Client: The site is an awkward mix of arginines, whose charges need partners or water, and greasy side chains that favor burial. How does a small helical binder satisfy both?

Consultant: That is the problem posed by this target, a site-specific integrase from Caballeronia, possibly just one domain of it. Every structure and binding effect discussed here is a prediction, and none is a measurement.

Client: The target sequence is: DARLQAVCVSTEDAAFKELRNTAIVALFLASGVTAAELRQLRVDDLDMHGGRPSVLVERHGPRIARRVPIDAFAANVLRSYQDARRRIQCATQWMFIATAGGKPMQPDTLVKCVRASLRRAGLSAADESPRLLRNTFGRREIIEGKTNEQVSNLMGLSSHRTATRLRQT

The starting design, a 74-residue minibinder, is: SSILDKMSVDVQMIFIQLEDAMFDVIEENDVSKKQLKVFDKLFDKYVDKILAEGEKAEDAPEEHAEEMLEFLNS

Predicted complex (target, then binder):
Amino acid sequence: DARLQAVCVSTEDAAFKELRNTAIVALFLASGVTAAELRQLRVDDLDMHGGRPSVLVERHGPRIARRVPIDAFAANVLRSYQDARRRIQCATQWMFIATAGGKPMQPDTLVKCVRASLRRAGLSAADESPRLLRNTFGRREIIEGKTNEQVSNLMGLSSHRTATRLRQT
Amino acid sequence: SSILDKMSVDVQMIFIQLEDAMFDVIEENDVSKKQLKVFDKLFDKYVDKILAEGEKAEDAPEEHAEEMLEFLNS
Repeated sequence: DARLQAVCVSTEDAAFKELRNTAIVALFLASGVTAAELRQLRVDDLDMHGGRPSVLVERHGPRIARRVPIDAFAANVLRSYQDARRRIQCATQWMFIATAGGKPMQPDTLVKCVRASLRRAGLSAADESPRLLRNTFGRREIIEGKTNEQVSNLMGLSSHRTATRLRQT
Repeated sequence: SSILDKMSVDVQMIFIQLEDAMFDVIEENDVSKKQLKVFDKLFDKYVDKILAEGEKAEDAPEEHAEEMLEFLNS
């Protein structure tokens, strides 16, 4: 996890695409969103102005809507990317765009962006995926003392059955 | 405060990953109510196994997590 977090601070003067790719990794690590959720985020869903930065994640299928606080390791790059994104004049409000024309990120392109950012930082793994980063978020939150229920809720998971009972008892 | 919170981080993550995988299946496949009930029963079966073992399962939580992971991948 610590090496993965280091990726998030490495791109202060990168070109737009390098800054975007670093921000994508930073957001997965800091908020644990799924790839589908990240692709549908809007610029204003990222709240970097308050005393505690956060991202608003809307409902995606069975996963619940939630607001996830953003830890300091990711805040600077996400703020930088949001500023750069807002300077691009395009018709869409997607946070992460494939081109300056505002085209949405395709799933395959998103995976390549993550891989490129990790490899640029000298990290290599058998699984260089958004899923790995999301699971790293969950593991970190548990290690830091959150209950299983708290982490599950941050990840948009809401079990109505036996799993909920285990987490509550 | 729960039995799950007393388990190792690895075991806790397996339960999260199982639920996450269940949500993926539901979202990707437009799962019917009948299929949801079958899927829920399989999930409940594994959870009941862990609950029955309780604190005694702590001696081998990684083995239980490996068994559940292998079932999901089969």

How do they meet?

Consultant: Mostly through the binder's first helix. Its V9, M13 and I16 cover a stretch of the target that includes I142, V151 and M155, while its D20, D24 and E27 face target arginines. The binder's N-terminal loop and second helix add contacts at the edges. Each variant is compared with the template, meaning the best design up to that point.

Client: What does S2D do in the binder's N-terminal loop?

Consultant: Predicted affinity is essentially unchanged, so the template stays. S2 rests against the target's R167 and hydrogen-bonds to its backbone, whereas D2 finds no lasting partner. Elsewhere, binder E19 gains a hydrogen bond to target S152, and binder D44 a salt bridge to target R165. Either these compensate or the serine contributes little.

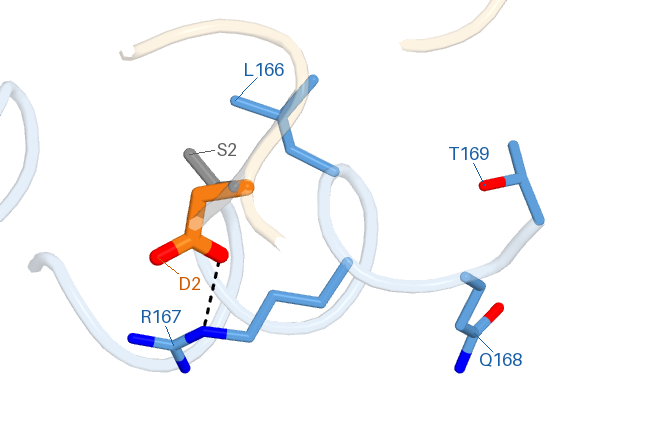
S2D is shown near target L166, R167, Q168 and T169, with the old side chain gray, the new one orange and target residues blue. Only one of the repeated predictions is pictured each time, with dashes for its possible hydrogen bonds; the discussion ignores those that don't recur across predictions.

Client: And D5V, in the same loop?

Consultant: That variant ranks worse. D5 lies against the target's T147 and hydrogen-bonds to the backbone of N148. Valine keeps neither contact, and binder L4 also leaves N148. Despite small gains elsewhere, the loop seems to lose a polar anchor that a hydrocarbon side chain cannot replace.

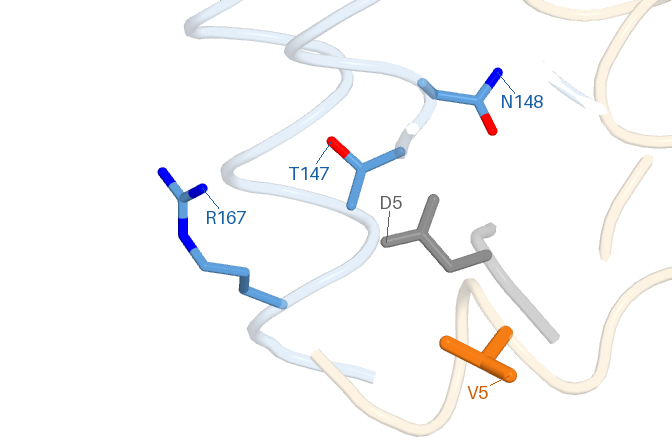
D5V is shown with target T147, N148 and R167.

Client: What about Q12I, in the first helix?

Consultant: It is predicted to impair binding. Q12 touches the target's I142 and has a backbone hydrogen bond with N148. Isoleucine touches both residues but lacks that bond, and binder D5 and I16 lose their links to N148 too. The branched side chain may disturb how this region seats.

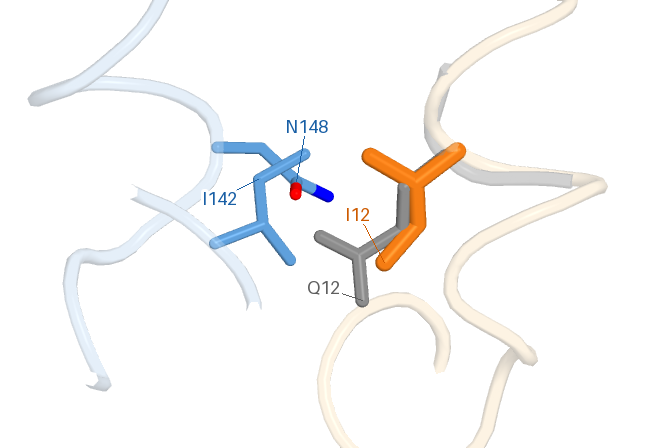
Q12I is shown with target I142 and N148.

Client: How does F43Y fare in the second helix?

Consultant: Predicted affinity increases, and this variant becomes the template. The contacts don't explain why. F43 leans on the target's A163, Y43 has no consistent partner in this model, and binder Q12 and I16 lose contacts with target N148. The added hydroxyl might suit a partly exposed position, but that is an inference.

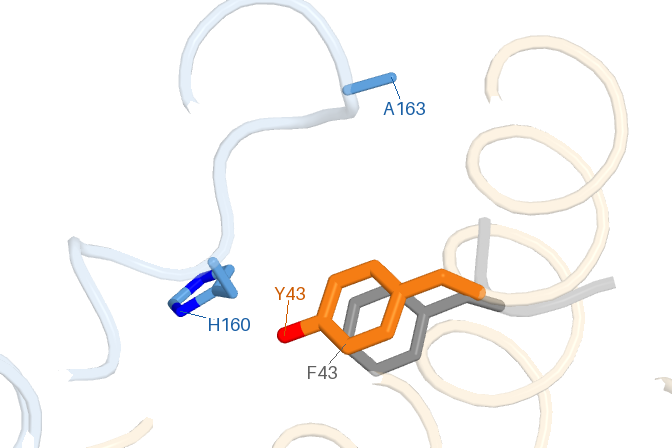
F43Y is shown with target H160 and A163.

Client: With Y43 in place, what happens with I16Y?

Consultant: It is expected to be a much weaker binder, and the model cannot place it reliably on the target. I16 nestles against the target's V151 and M155. That hydrophobic spot probably fits a compact aliphatic group and lacks room for a ring with a polar tip.

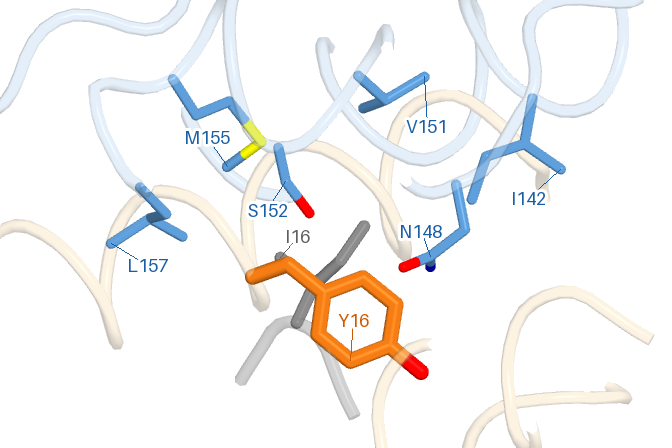
I16Y, laid onto the earlier design's pose, is shown with target I142, N148, V151, S152, M155 and L157.

Client: And V47F, in the second helix?

Consultant: Predicted affinity decreases. V47 touches the target's T162 and L166 in the starting design but has no persistent contact in this template, and phenylalanine makes none either. Binder Q12 regains its bond to target N148, so the contacts leave the decline unexplained.

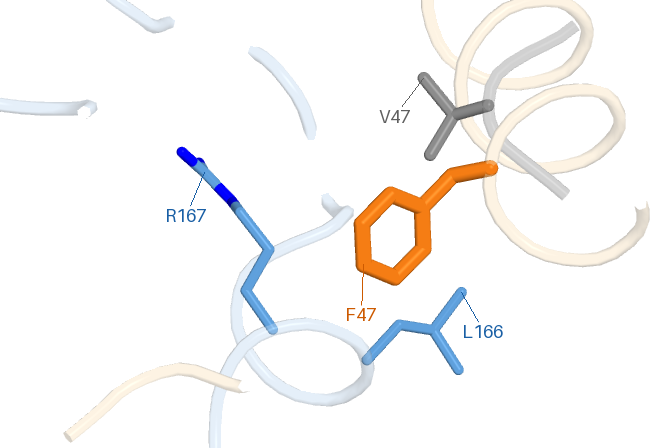
V47F is shown with target L166 and R167.

Client: What does I26V do, toward the far end of the first helix?

Consultant: It ranks worse. I26 sits against P62 in a target loop, and valine, one carbon shorter, only grazes it. Proline offers a nonpolar ring to cover, and isoleucine's extra reach appears to matter.

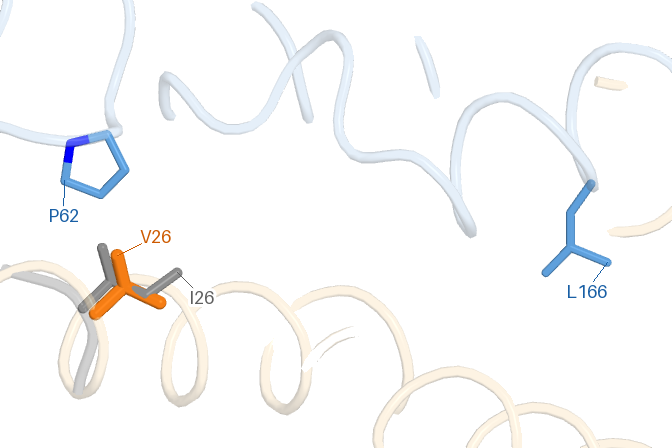
I26V is shown with target P62 and L166.

Client: How about Q17E, in the middle of that helix?

Consultant: The mutation is predicted to impair binding. Both glutamine and glutamate lie against the target's N135, so no lost contact accounts for it. Glutamate gains no salt bridge, and a charge may be harder to accommodate here than a neutral amide of similar shape.

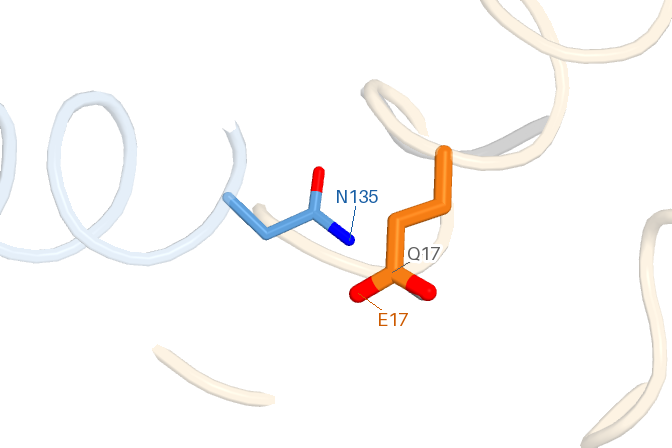
Q17E is shown with target N135.

Client: What about M22L?

Consultant: This is expected to be a weaker binder. Neither methionine nor leucine engages the target consistently, and the only contact change is binder I16 returning to target N148. The cause could lie in the binder's own packing, but the interface doesn't reveal it.

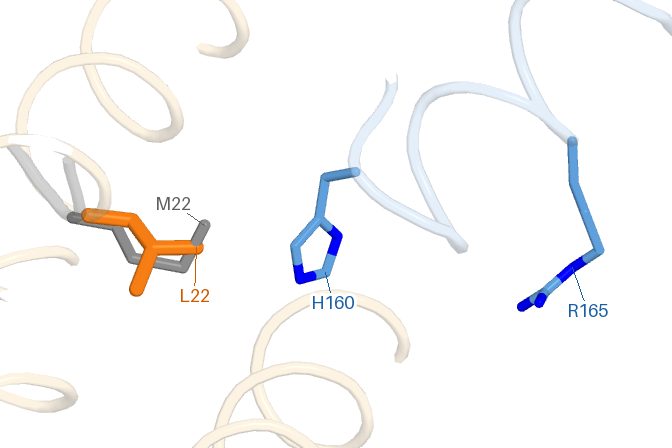
M22L is shown with target H160 and R165.

Client: And Q17W?

Consultant: Predicted affinity decreases sharply. Glutamine's contact with the target's N135 gives way to a ring that merely brushes N135 and R131. New contacts appear far away, including binder I3 with target T169 and binder D40 with target H160, which may reflect a shifted fit. Taken with Q17E, this suggests that the position prefers a neutral, modestly sized polar group.

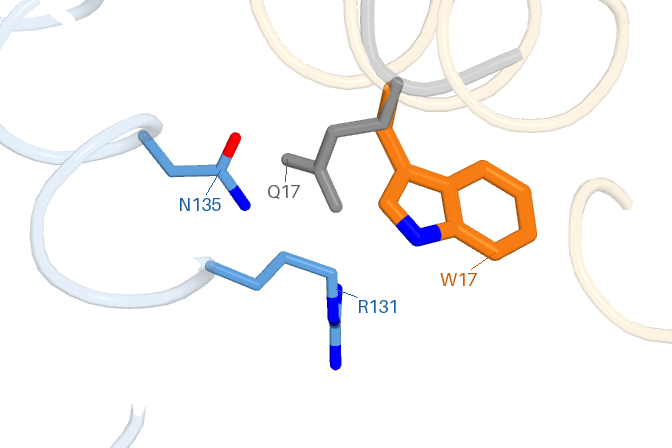
Q17W is shown with target R131 and N135.

Client: What happens with D20W, one turn along?

Consultant: It ranks far worse, with no dependable bound arrangement. In the template, D20 forms salt bridges with the target's R63 and R134, has a backbone hydrogen bond with R63 and touches L157. Tryptophan removes the negative charge and adds considerable bulk, and either could disrupt this arginine cluster.

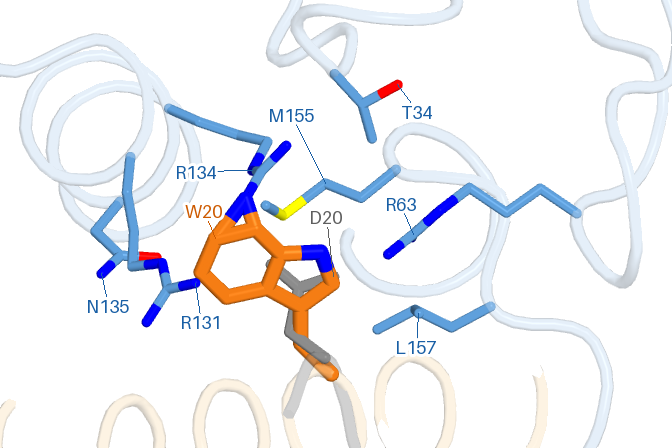
D20W, at its place in the interface, is shown with target T34, R63, R131, R134, N135, M155 and L157.

Client: How does F23Y compare?

Consultant: Predicted affinity decreases. F23 lies among the target's P62, R63 and L157. Tyrosine keeps those contacts and adds hydrogen bonds to target S158, including its backbone. A hydroxyl must shed water to make such bonds, and here they may not repay that cost. More hydrogen bonds need not mean a better design.

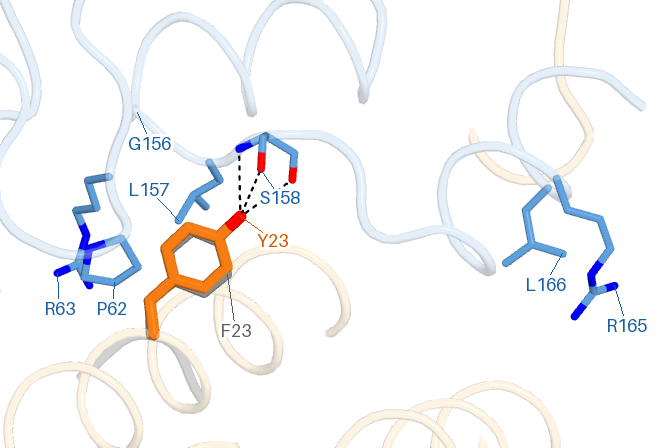
F23Y is shown with target P62, R63, G156, L157, S158, R165 and L166.

Client: What about V9W, near the start of the first helix?

Consultant: It is predicted to impair binding severely. V9 fits against the target's R139, I142 and I143. Tryptophan keeps the first two but loses I143, and neighboring binder D10 loses its salt bridge to R139. The large ring probably cannot settle where valine does, and unsettles its neighbor as well.

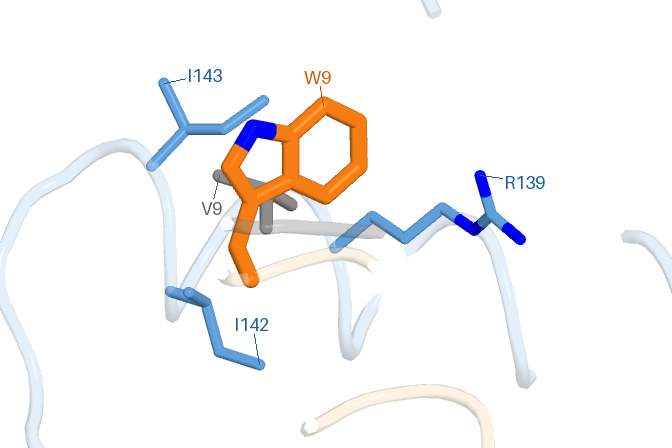
V9W is shown with target R139, I142 and I143.

Client: And D5S, back in the loop?

Consultant: That variant ranks worse. Like valine, serine gives up the contact with the target's T147 and the bond to the N148 backbone, although binder Q12 and I16 recover contacts with N148. Polarity alone therefore seems insufficient, and aspartate's charge or reach may be what holds the loop there.

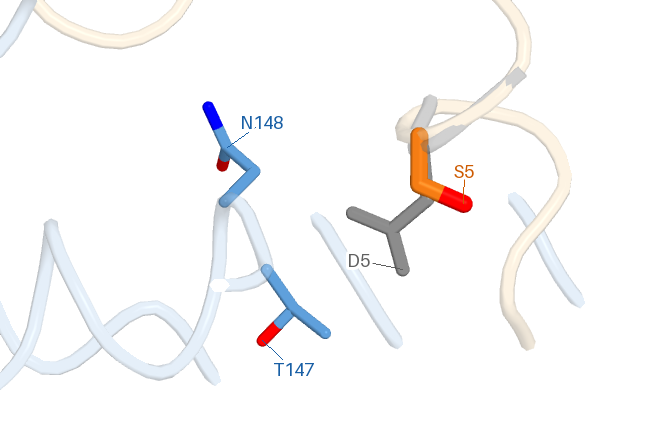
D5S is shown with target T147 and N148.

Client: What does E66K do in the third helix?

Consultant: It is expected to be a stronger binder, so the template now carries F43Y/E66K. Neither glutamate nor lysine at 66 has a stable target contact. Elsewhere, binder F15 now meets target T162, and binder Y43 meets target R161. The charge reversal might alter how the acidic binder's helices sit together, but any such effect is indirect and the mechanism is uncertain.

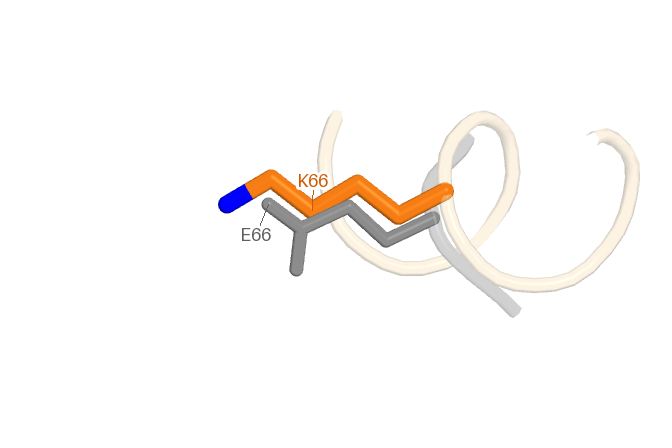
E66K is shown with no target residue close enough to be drawn.

Client: On that template, how does E19Y fare?

Consultant: Predicted affinity decreases steeply. E19 lies along the target's L157 and S159 and hydrogen-bonds to the S159 backbone. Tyrosine keeps L157 but bonds to the S158 backbone instead. Despite some gains, binder L4, F15 and E27 lose their respective contacts with target L166, T162 and H60. Accommodating the ring seems to disturb the fit well beyond this loop.

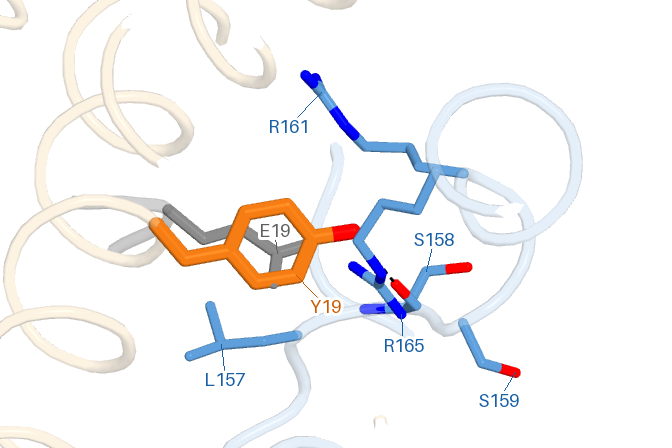
E19Y is shown with target L157, S158, S159, R161 and R165.

Client: And D20Y?

Consultant: It is expected to be a much weaker binder. In this template, D20 pairs with the target's R63, R131 and R134. Tyrosine touches R63, R134, M155 and L157 and bonds to the backbone of target G32, but the salt bridges vanish and binder I16 loses target M155. As with D20W, aromatic bulk appears to be a poor substitute for a compact negative charge.

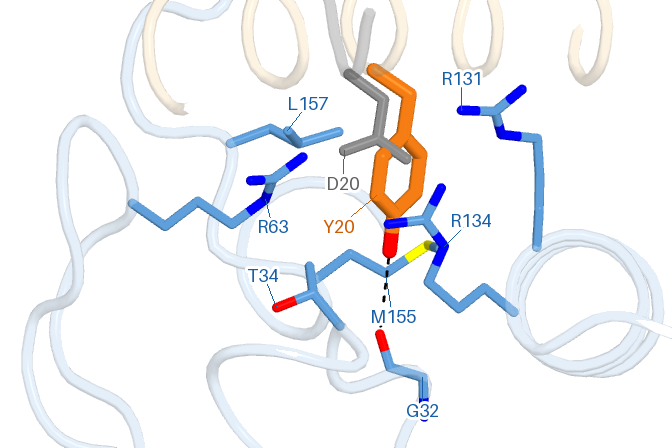
D20Y is shown with target G32, T34, R63, R131, R134, M155 and L157.

Client: What about M13A, in the first helix?

Consultant: It ranks far worse, and its placement on the target becomes uncertain. M13 stretches across the target's N135, G138, R139 and I142. Glycine has no side chain, so G138 leaves space that a long, flexible methionine can fill. Alanine presumably leaves that space empty.

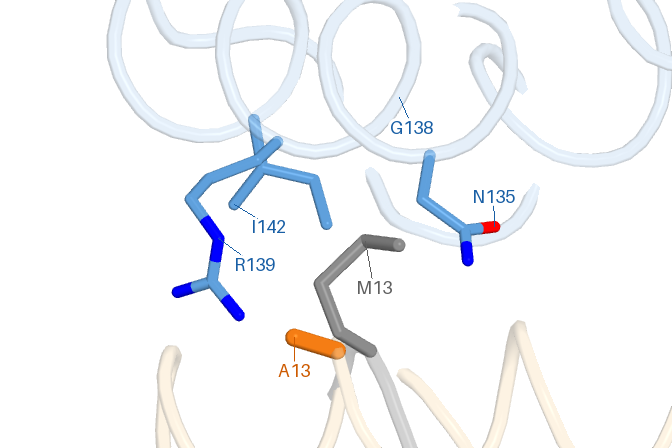
M13A, laid onto the earlier design's pose, is shown with target N135, G138, R139 and I142.

Client: Which design comes out best overall?

Consultant: The one with F43Y/E66K. Its predicted affinity is far higher than the starting design's, and its interface is modelled with confidence. In that model, binder Y43 touches target R161 and hydrogen-bonds to T162, while binder D40 and D48 form salt bridges with target R161 and R165, respectively.

Its sequence is: SSILDKMSVDVQMIFIQLEDAMFDVIEENDVSKKQLKVFDKLYDKYVDKILAEGEKAEDAPEEHAKEMLEFLNS

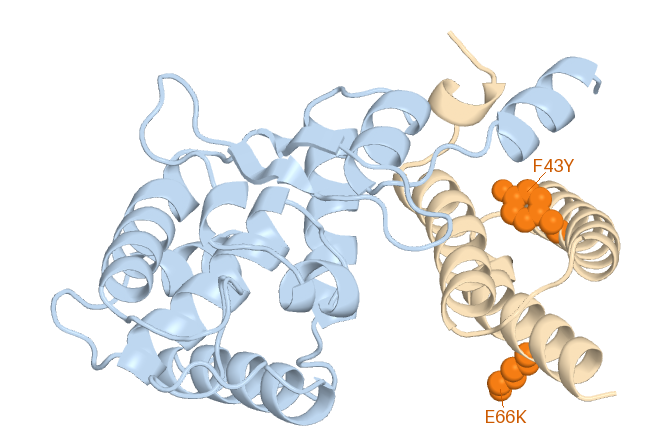
The whole final complex is shown with the target pale blue, the binder pale orange and the side chains that differ from the start as orange spheres.

Client: So what does this target want from a binder?

Consultant: The predictions favor a first helix with closely fitted nonpolar side chains: compact V9 at the target's I142 and I143, long M13 over G138, aliphatic I16 at V151 and M155, and F23 and I26 at P62. They favor binder D20 in the arginine cluster, supported by D24 and E27, though those two are not varied. On the polar side, they favor binder D5 and Q12 near target N148, neutral Q17 at N135, and E19 at the S159 backbone. Beyond that helix, they favor tyrosine at 43 and lysine at 66, for less clear reasons.

They disfavor large aromatics at binder positions 9, 16, 17, 19 and 20, shorter side chains at 13 and 26, and a hydroxyl on the ring at 23. On this surface, the models reward matching size and charge more than simply adding contacts.